# Swaps in a minibinder against HypA

The target is the hydrogenase maturation nickel metallochaperone HypA from Lutibacter.

Target sequence: MHELSIALGIVKISEDETAKAKAKKVTKIELEIGELSGVELESLNFVWESAIKDSVLEFAEKEINIIKGKGKCIDCDTEFDMKFIYDTCPKCNSNFKGILQGKELRVKALEVI

Starting binder, 78 residues: PSNWPKYLQKLDIAIEVYLVFREKGDEEMADYWIQIARDVVKENGITKDEAEMVLNEFRDDYPDDVEYIFDAIKEKIQ

A model of the two together, with the target as the first chain:
Amino acid sequence: MHELSIALGIVKISEDETAKAKAKKVTKIELEIGELSGVELESLNFVWESAIKDSVLEFAEKEINIIKGKGKCIDCDTEFDMKFIYDTCPKCNSNFKGILQGKELRVKALEVI
Amino acid sequence: PSNWPKYLQKLDIAIEVYLVFREKGDEEMADYWIQIARDVVKENGITKDEAEMVLNEFRDDYPDDVEYIFDAIKEKIQ
């Protein structure tokens, strides 16, 4: 499952960073997840508890910050909100836009002890 | 990449959206977006080297799809 692989990758990053800090546990993890990232939040939340079991994240508070999708039309330069990567420009109906934000999938911050 | 000419950015976008619908199993929308990619190649005189450059951005994650996409666009290549 794609979301399980994402969660396990987050665990690995968090274990590596916690070890670098010479800490033992994570008390809080902040994630940034873009609306255009392709991550299904319900699926991620469903697999999360299994992924973090027996890890540095096992008892961590999880905070997910959703980053709204935004694009800039390649043809007319209009900036617009996007929910789907295939959304069209509202001004000129172009299929083509640069993504200004919304593809994020990263660990923003870890609090450790 | 944002530093590419706009016509290559359009090809990159068309391929990316095609892959989204391919992974969803939406054949109708995947077919629609592969035709958009073909039109971008034809309308902008995209060369083989330029098409390969764009496709290389997807090769690590989608090696089999890249070969299919190239076969689908190659007759439009200048």
């Amino acid at each position: 499952m794609h979301e399980l692989s994402i969660a396990l990758g987050i665990v690995k990053i968090s274990e590596d960073e916690t070890a670098k800090a010479k800490a033992k546990k994570v008390t809080k993890i902040e994630l940034e997840i873009g609306e255009l990232s392709g991550v299904e939040l319900e699926s991620l939340n469903f697999v999360w508890e299994s992924a973090i079991k027996d890890s540095v994240l096992e008892f961590a508070e999880k905070e997910i910050n959703i980053i709204k999708g935004k694009g800039k039309c390649i043809d007319c330069d209009t900036e617009f909100d996007m929910k789907f990567i295939y959304d069209t420009c509202p001004k000129c109906n172009s299929n083509f836009k640069g993504i200004l934000q919304g593809k994020e999938l990263r660990v923003k911050a870890l609090e450790v002890i | 990449p944002s530093n590419w000419p706009k016509y290559l950015q359009k090809l990159d976008i068309a391929i990316e959206v095609y892959l989204v619908f391919r992974e969803k199993g939406d054949e109708e929308m995947a077919d629609y977006w592969i035709q958009i990619a073909r039109d971008v190649v034809k309308e902008n005189g995209i060369t083989k080297d330029e098409a390969e450059m764009v496709l290389n951005e997807f090769r690590d994650d989608y090696p089999d799809d890249v070969e299919y996409i190239f076969d689908a666009i190659k007759e439009k290549i200048q």

Every structure and binding outcome here is a prediction, and nothing has been measured.

## Step 1: F21Y

The binder with F21Y is predicted to be a weaker hit than its parent, the starting design. F21, on helix 1, rests against the target's loop residue Y86, while the variant has no reliable placement. Tyrosine adds only a hydroxyl, so this spot may prefer a fully nonpolar ring. F21 stays.

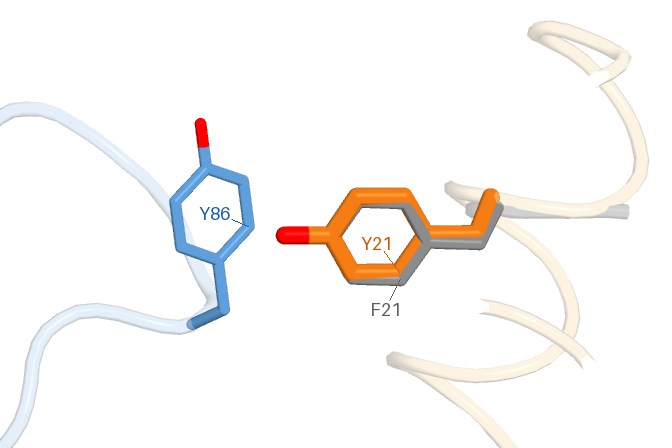
F21Y beside target Y86, with the old side chain in gray, the new one in orange and target residues in blue. Only one of the repeated predictions is pictured each time, with dashes for its possible hydrogen bonds; a bond that most other predictions lack is treated as absent in the text.

## Step 2: A37I

The predicted effect of A37I on binding is favorable. Neither side chain at this helix 2 position keeps steady contact with the target, but the binder's I13 now also touches target I85. The larger hydrophobic residue may adjust packing within the binder and so change how helix 1 sits. The A37I design becomes the parent.

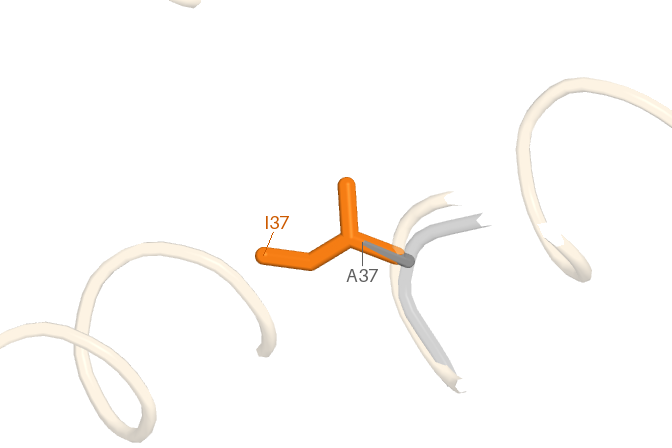
Close-up of A37I, with no target residue near enough to be drawn.

## Step 3: K24V

For the K24V variant, predicted affinity declines sharply. K24, on helix 1, only grazes target Y86, yet with valine the complex is no longer modelled with confidence. So light a contact hardly explains the loss, though valine's short, branched side chain is generally less suited to a helix. The parent is kept.

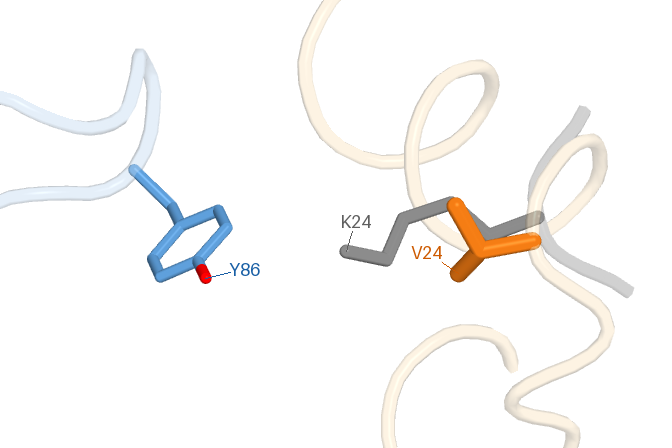
K24V shown with target Y86.

## Step 4: K6L

Once K6L is introduced, the binder is expected to bind much more weakly. K6, on helix 1, lies against target I74 and hydrogen-bonds to its backbone, whereas the variant has no dependable pose. Leucine is hydrophobic enough for I74, so what is missing may be lysine's reach or its polar tip. K6 is retained.

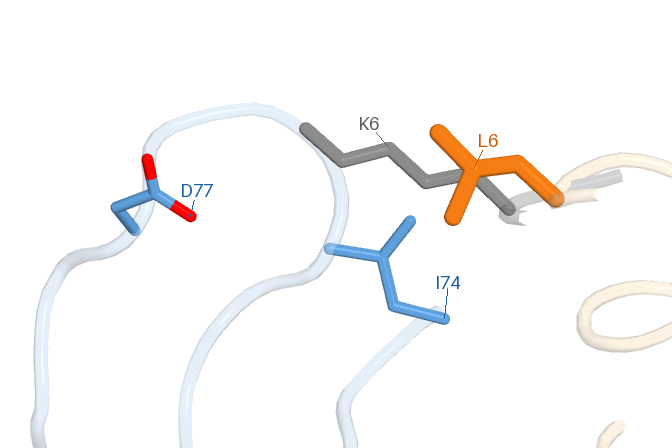
K6L with target residues I74 and D77.

## Step 5: K10R

With K10R, binding drops steeply, per the model. K10, on helix 1, packs against target I74 and F96 and forms a salt bridge with D75. Arginine keeps the charge, but its placement on the target is uncertain. Its broad, flat end may not fit where lysine's slim chain does. The swap is dropped.

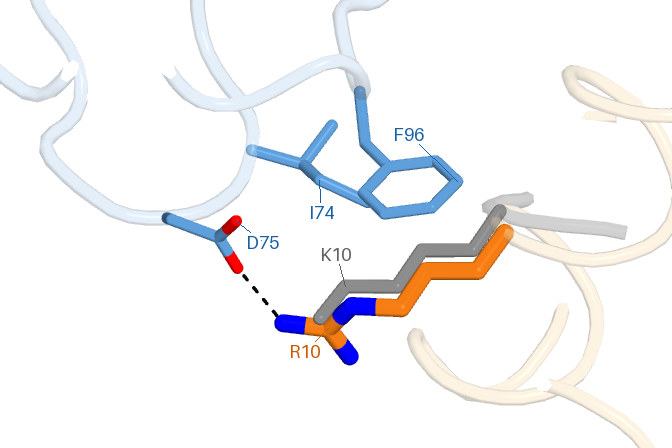
K10R among target residues I74, D75 and F96.

## Step 6: Q9V

The binder with Q9V is a far weaker predicted hit than the parent. Q9 only brushes target I74, and the variant yields no trustworthy arrangement of the complex. That contact says little about the cause. As at position 24, a residue that branches next to the backbone may sit poorly in helix 1. Q9 stays.

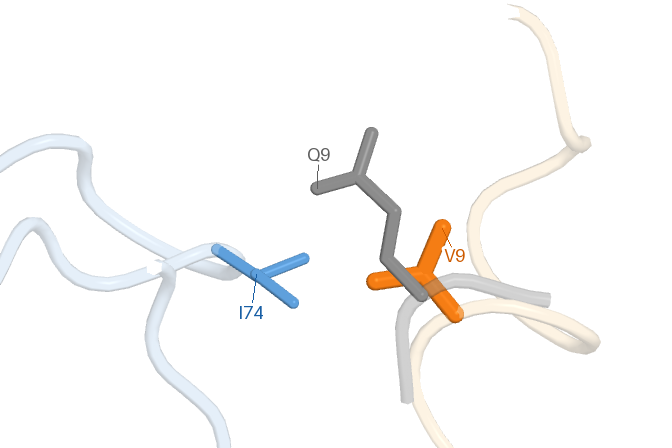
Q9V next to target I74.

## Step 7: E23Q

The computed effect of E23Q on binding is essentially null. Neither glutamate nor glutamine at this helix 1 position holds a lasting contact with the target. Removing the negative charge while keeping the shape seems to matter little here, and the parent is unchanged.

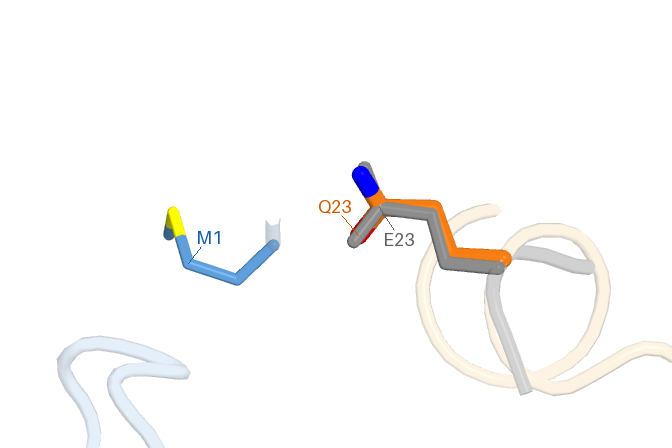
E23Q shown with target M1.

## Step 8: K24R

For the K24R variant, predicted affinity holds about steady. Where lysine only skims target Y86, arginine packs against it and adds a hydrogen bond, yet the extra contact brings no clear gain. Set beside K24V, this suggests that a long, positively charged side chain suits the position, with either residue serving. K24 remains.

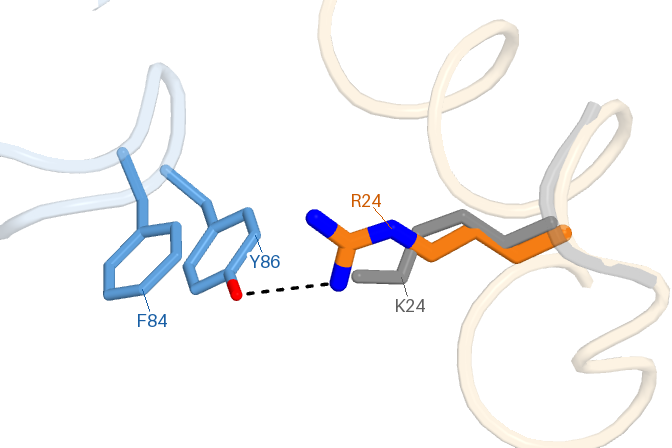
K24R with target residues F84 and Y86.

## Step 9: K10M

Once K10M is in place, the binder becomes a much weaker one in the prediction, with no well-defined pose. Methionine could mimic lysine's nonpolar stem against target I74 and F96, but it cannot form the salt bridge with D75. Together with K10R, this implies that the site needs both a narrow chain and a positive tip. K10 is kept.

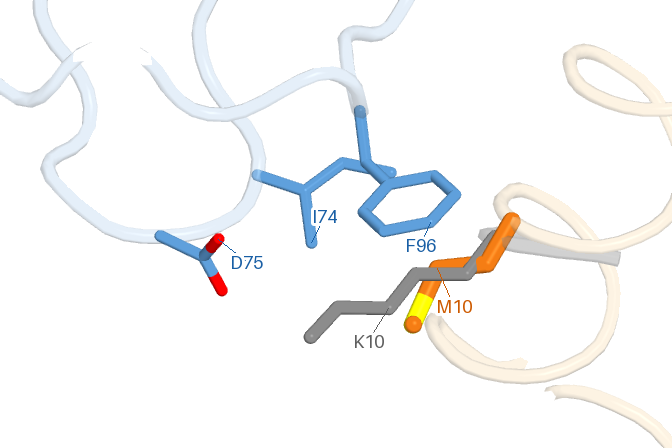
K10M among target residues I74, D75 and F96.

## Step 10: V17E

With V17E, modelled binding falls a long way. V17 sits in the middle of helix 1 against target I85 and Y86, and the glutamate variant cannot be placed reliably. Burying a carboxylate against these largely nonpolar side chains would cost it its surrounding water, which probably accounts for the loss. V17 stays.

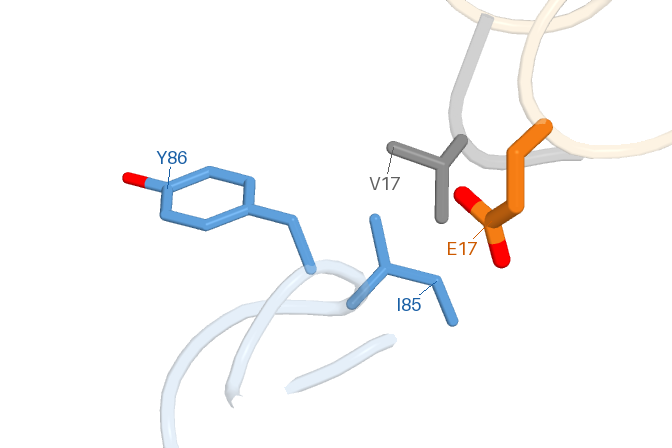
V17E facing target I85 and Y86.

## Step 11: E16W

The binder with E16W is predicted to be a much weaker hit than the parent. E16, on helix 1, touches target I85 and forms a salt bridge with K103. Tryptophan still contacts both and also reaches target L36, but the charge pairing is gone. The wider packing apparently cannot make up for it, so E16 is retained.

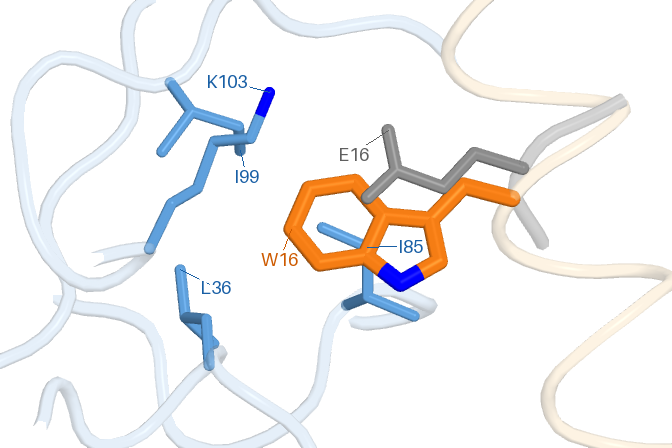
E16W with target residues L36, I85, I99 and K103.

## Step 12: E23Y

The predicted effect of E23Y on binding is neutral. Like glutamate, the aromatic ring finds no stable partner on the target. With glutamine also tolerated, position 23 appears to lie outside the working interface. The parent stands.

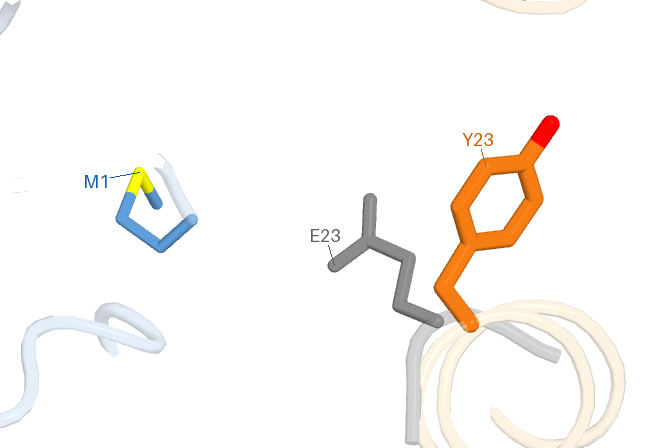
E23Y shown with target M1.

## Step 13: I13L

For the I13L variant, computed affinity declines steeply. In the parent, I13 on helix 1 nestles among target I85, F96, K97 and I99. Leucine keeps the other contacts but loses the strand residue I99. The isomers have the same size and differ in where they branch, so this site appears to select for shape as well as hydrophobicity. I13 stays.

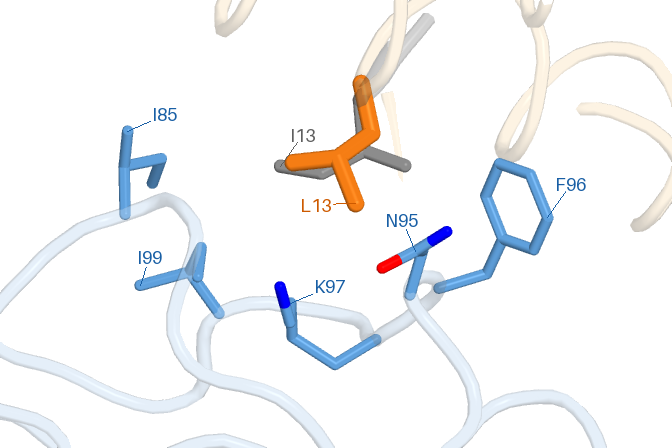
I13L among target residues I85, N95, F96, K97 and I99.

## Step 14: E16S

Once E16S is introduced, predicted binding becomes far weaker, and the binder's placement is uncertain. Serine is uncharged and probably too short to replace glutamate against target I85 and K103. A small residue and a large one now both fare badly here, which points to the salt bridge with K103 as the likely shared loss. E16 is kept.

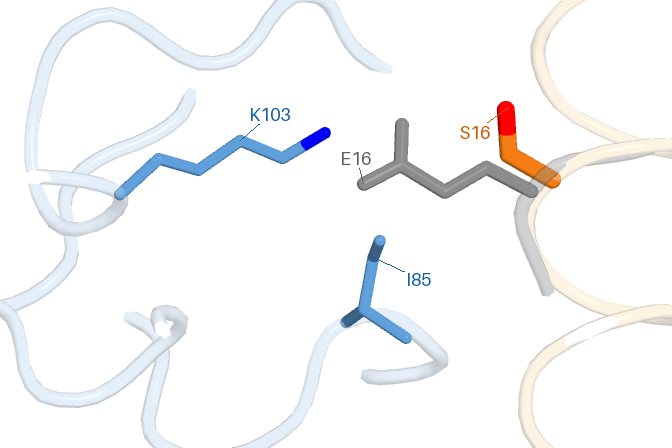
E16S with target residues I85 and K103.

## Step 15: A14F

With A14F, binding drops markedly, per the model. A14, on helix 1, makes only glancing contact with target F96, and the variant has no convincing pose. There may be room for little more than a methyl group, so that a phenyl ring would crowd F96 or the binder's own neighboring residues. The swap is discarded.

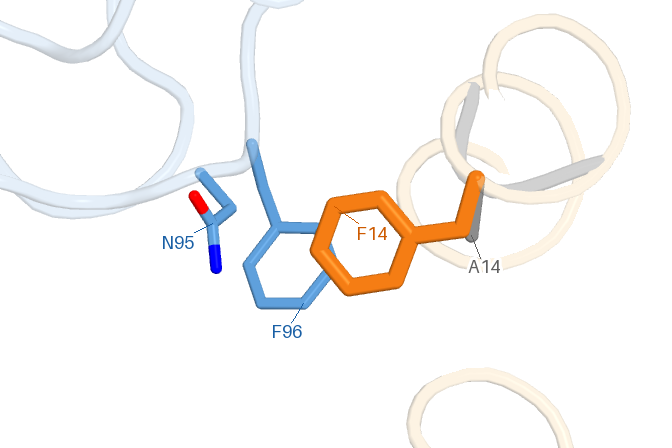
A14F laid onto the parent's pose, with target residues N95 and F96.

## Step 16: W33Y

The binder with W33Y is predicted to be a far stronger hit than the parent. W33, on helix 2, leans on the target's loop residue N95. Tyrosine preserves that packing and adds a hydrogen bond to N95. A smaller ring with a hydroxyl plausibly suits asparagine's polar amide better. This design, carrying A37I and W33Y, becomes the parent.

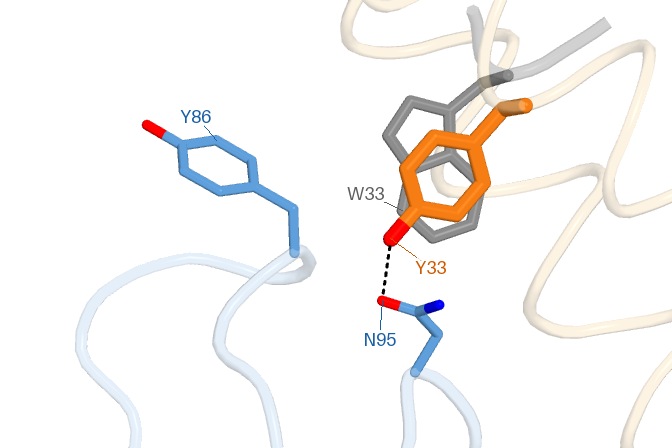
W33Y with target residues Y86 and N95.

## Step 17: V17A

The computed effect of V17A on binding is unfavorable. Alanine still touches target Y86 but loses valine's contact with I85. Elsewhere, the binder's Y32 gains a hydrogen bond to target N95, which evidently does not compensate. Along with V17E, this suggests that position 17 needs enough nonpolar bulk to span I85 and Y86. V17 remains.

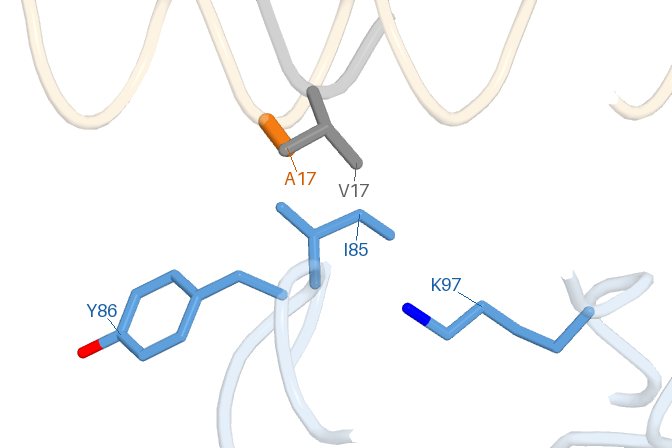
V17A with target residues I85, Y86 and K97.

## The resulting design

The best design overall carries A37I and W33Y. It is predicted to bind far better than the starting binder, and its interface is modelled with confidence.

Final sequence: PSNWPKYLQKLDIAIEVYLVFREKGDEEMADYYIQIIRDVVKENGITKDEAEMVLNEFRDDYPDDVEYIFDAIKEKIQ

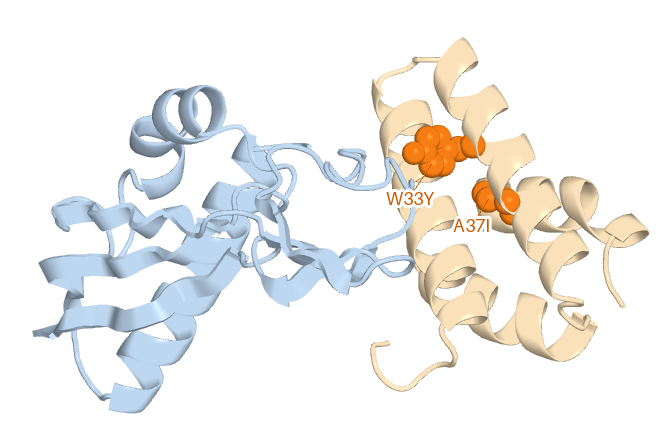
The whole final complex, with the target in pale blue, the binder in pale orange and the side chains changed from the start as orange spheres.

## What HypA wants from a binder

The predictions favor a closely fitted hydrophobic stripe on helix 1. Binder I13 sits among target I85, F96, K97 and I99, while V17 and V20 cover I85 and Y86, and F21 meets Y86. Isoleucine is preferred to leucine at 13, valine to alanine or glutamate at 17, and phenylalanine to tyrosine at 21.

Charge pairs flank this stripe, with binder K10 meeting target D75 and binder E16 meeting target K103. Lysine is also favored over leucine at position 6, against target I74, although the backbone hydrogen bond seen at the start is absent from the final model.

On helix 2, the predictions favor a tyrosine at 33 that hydrogen-bonds to target N95, and isoleucine at 37, which seems to help indirectly. Binder I36 contacts target N95 and F96, and V40 contacts F96, but these positions and V20 are untested.

The models argue against removing either salt bridge, arginine at 10, a bulky ring at 14, and valine at the lightly touching positions 9 and 24. Position 23 accepts glutamine or tyrosine and position 24 accepts arginine, with no predicted gain.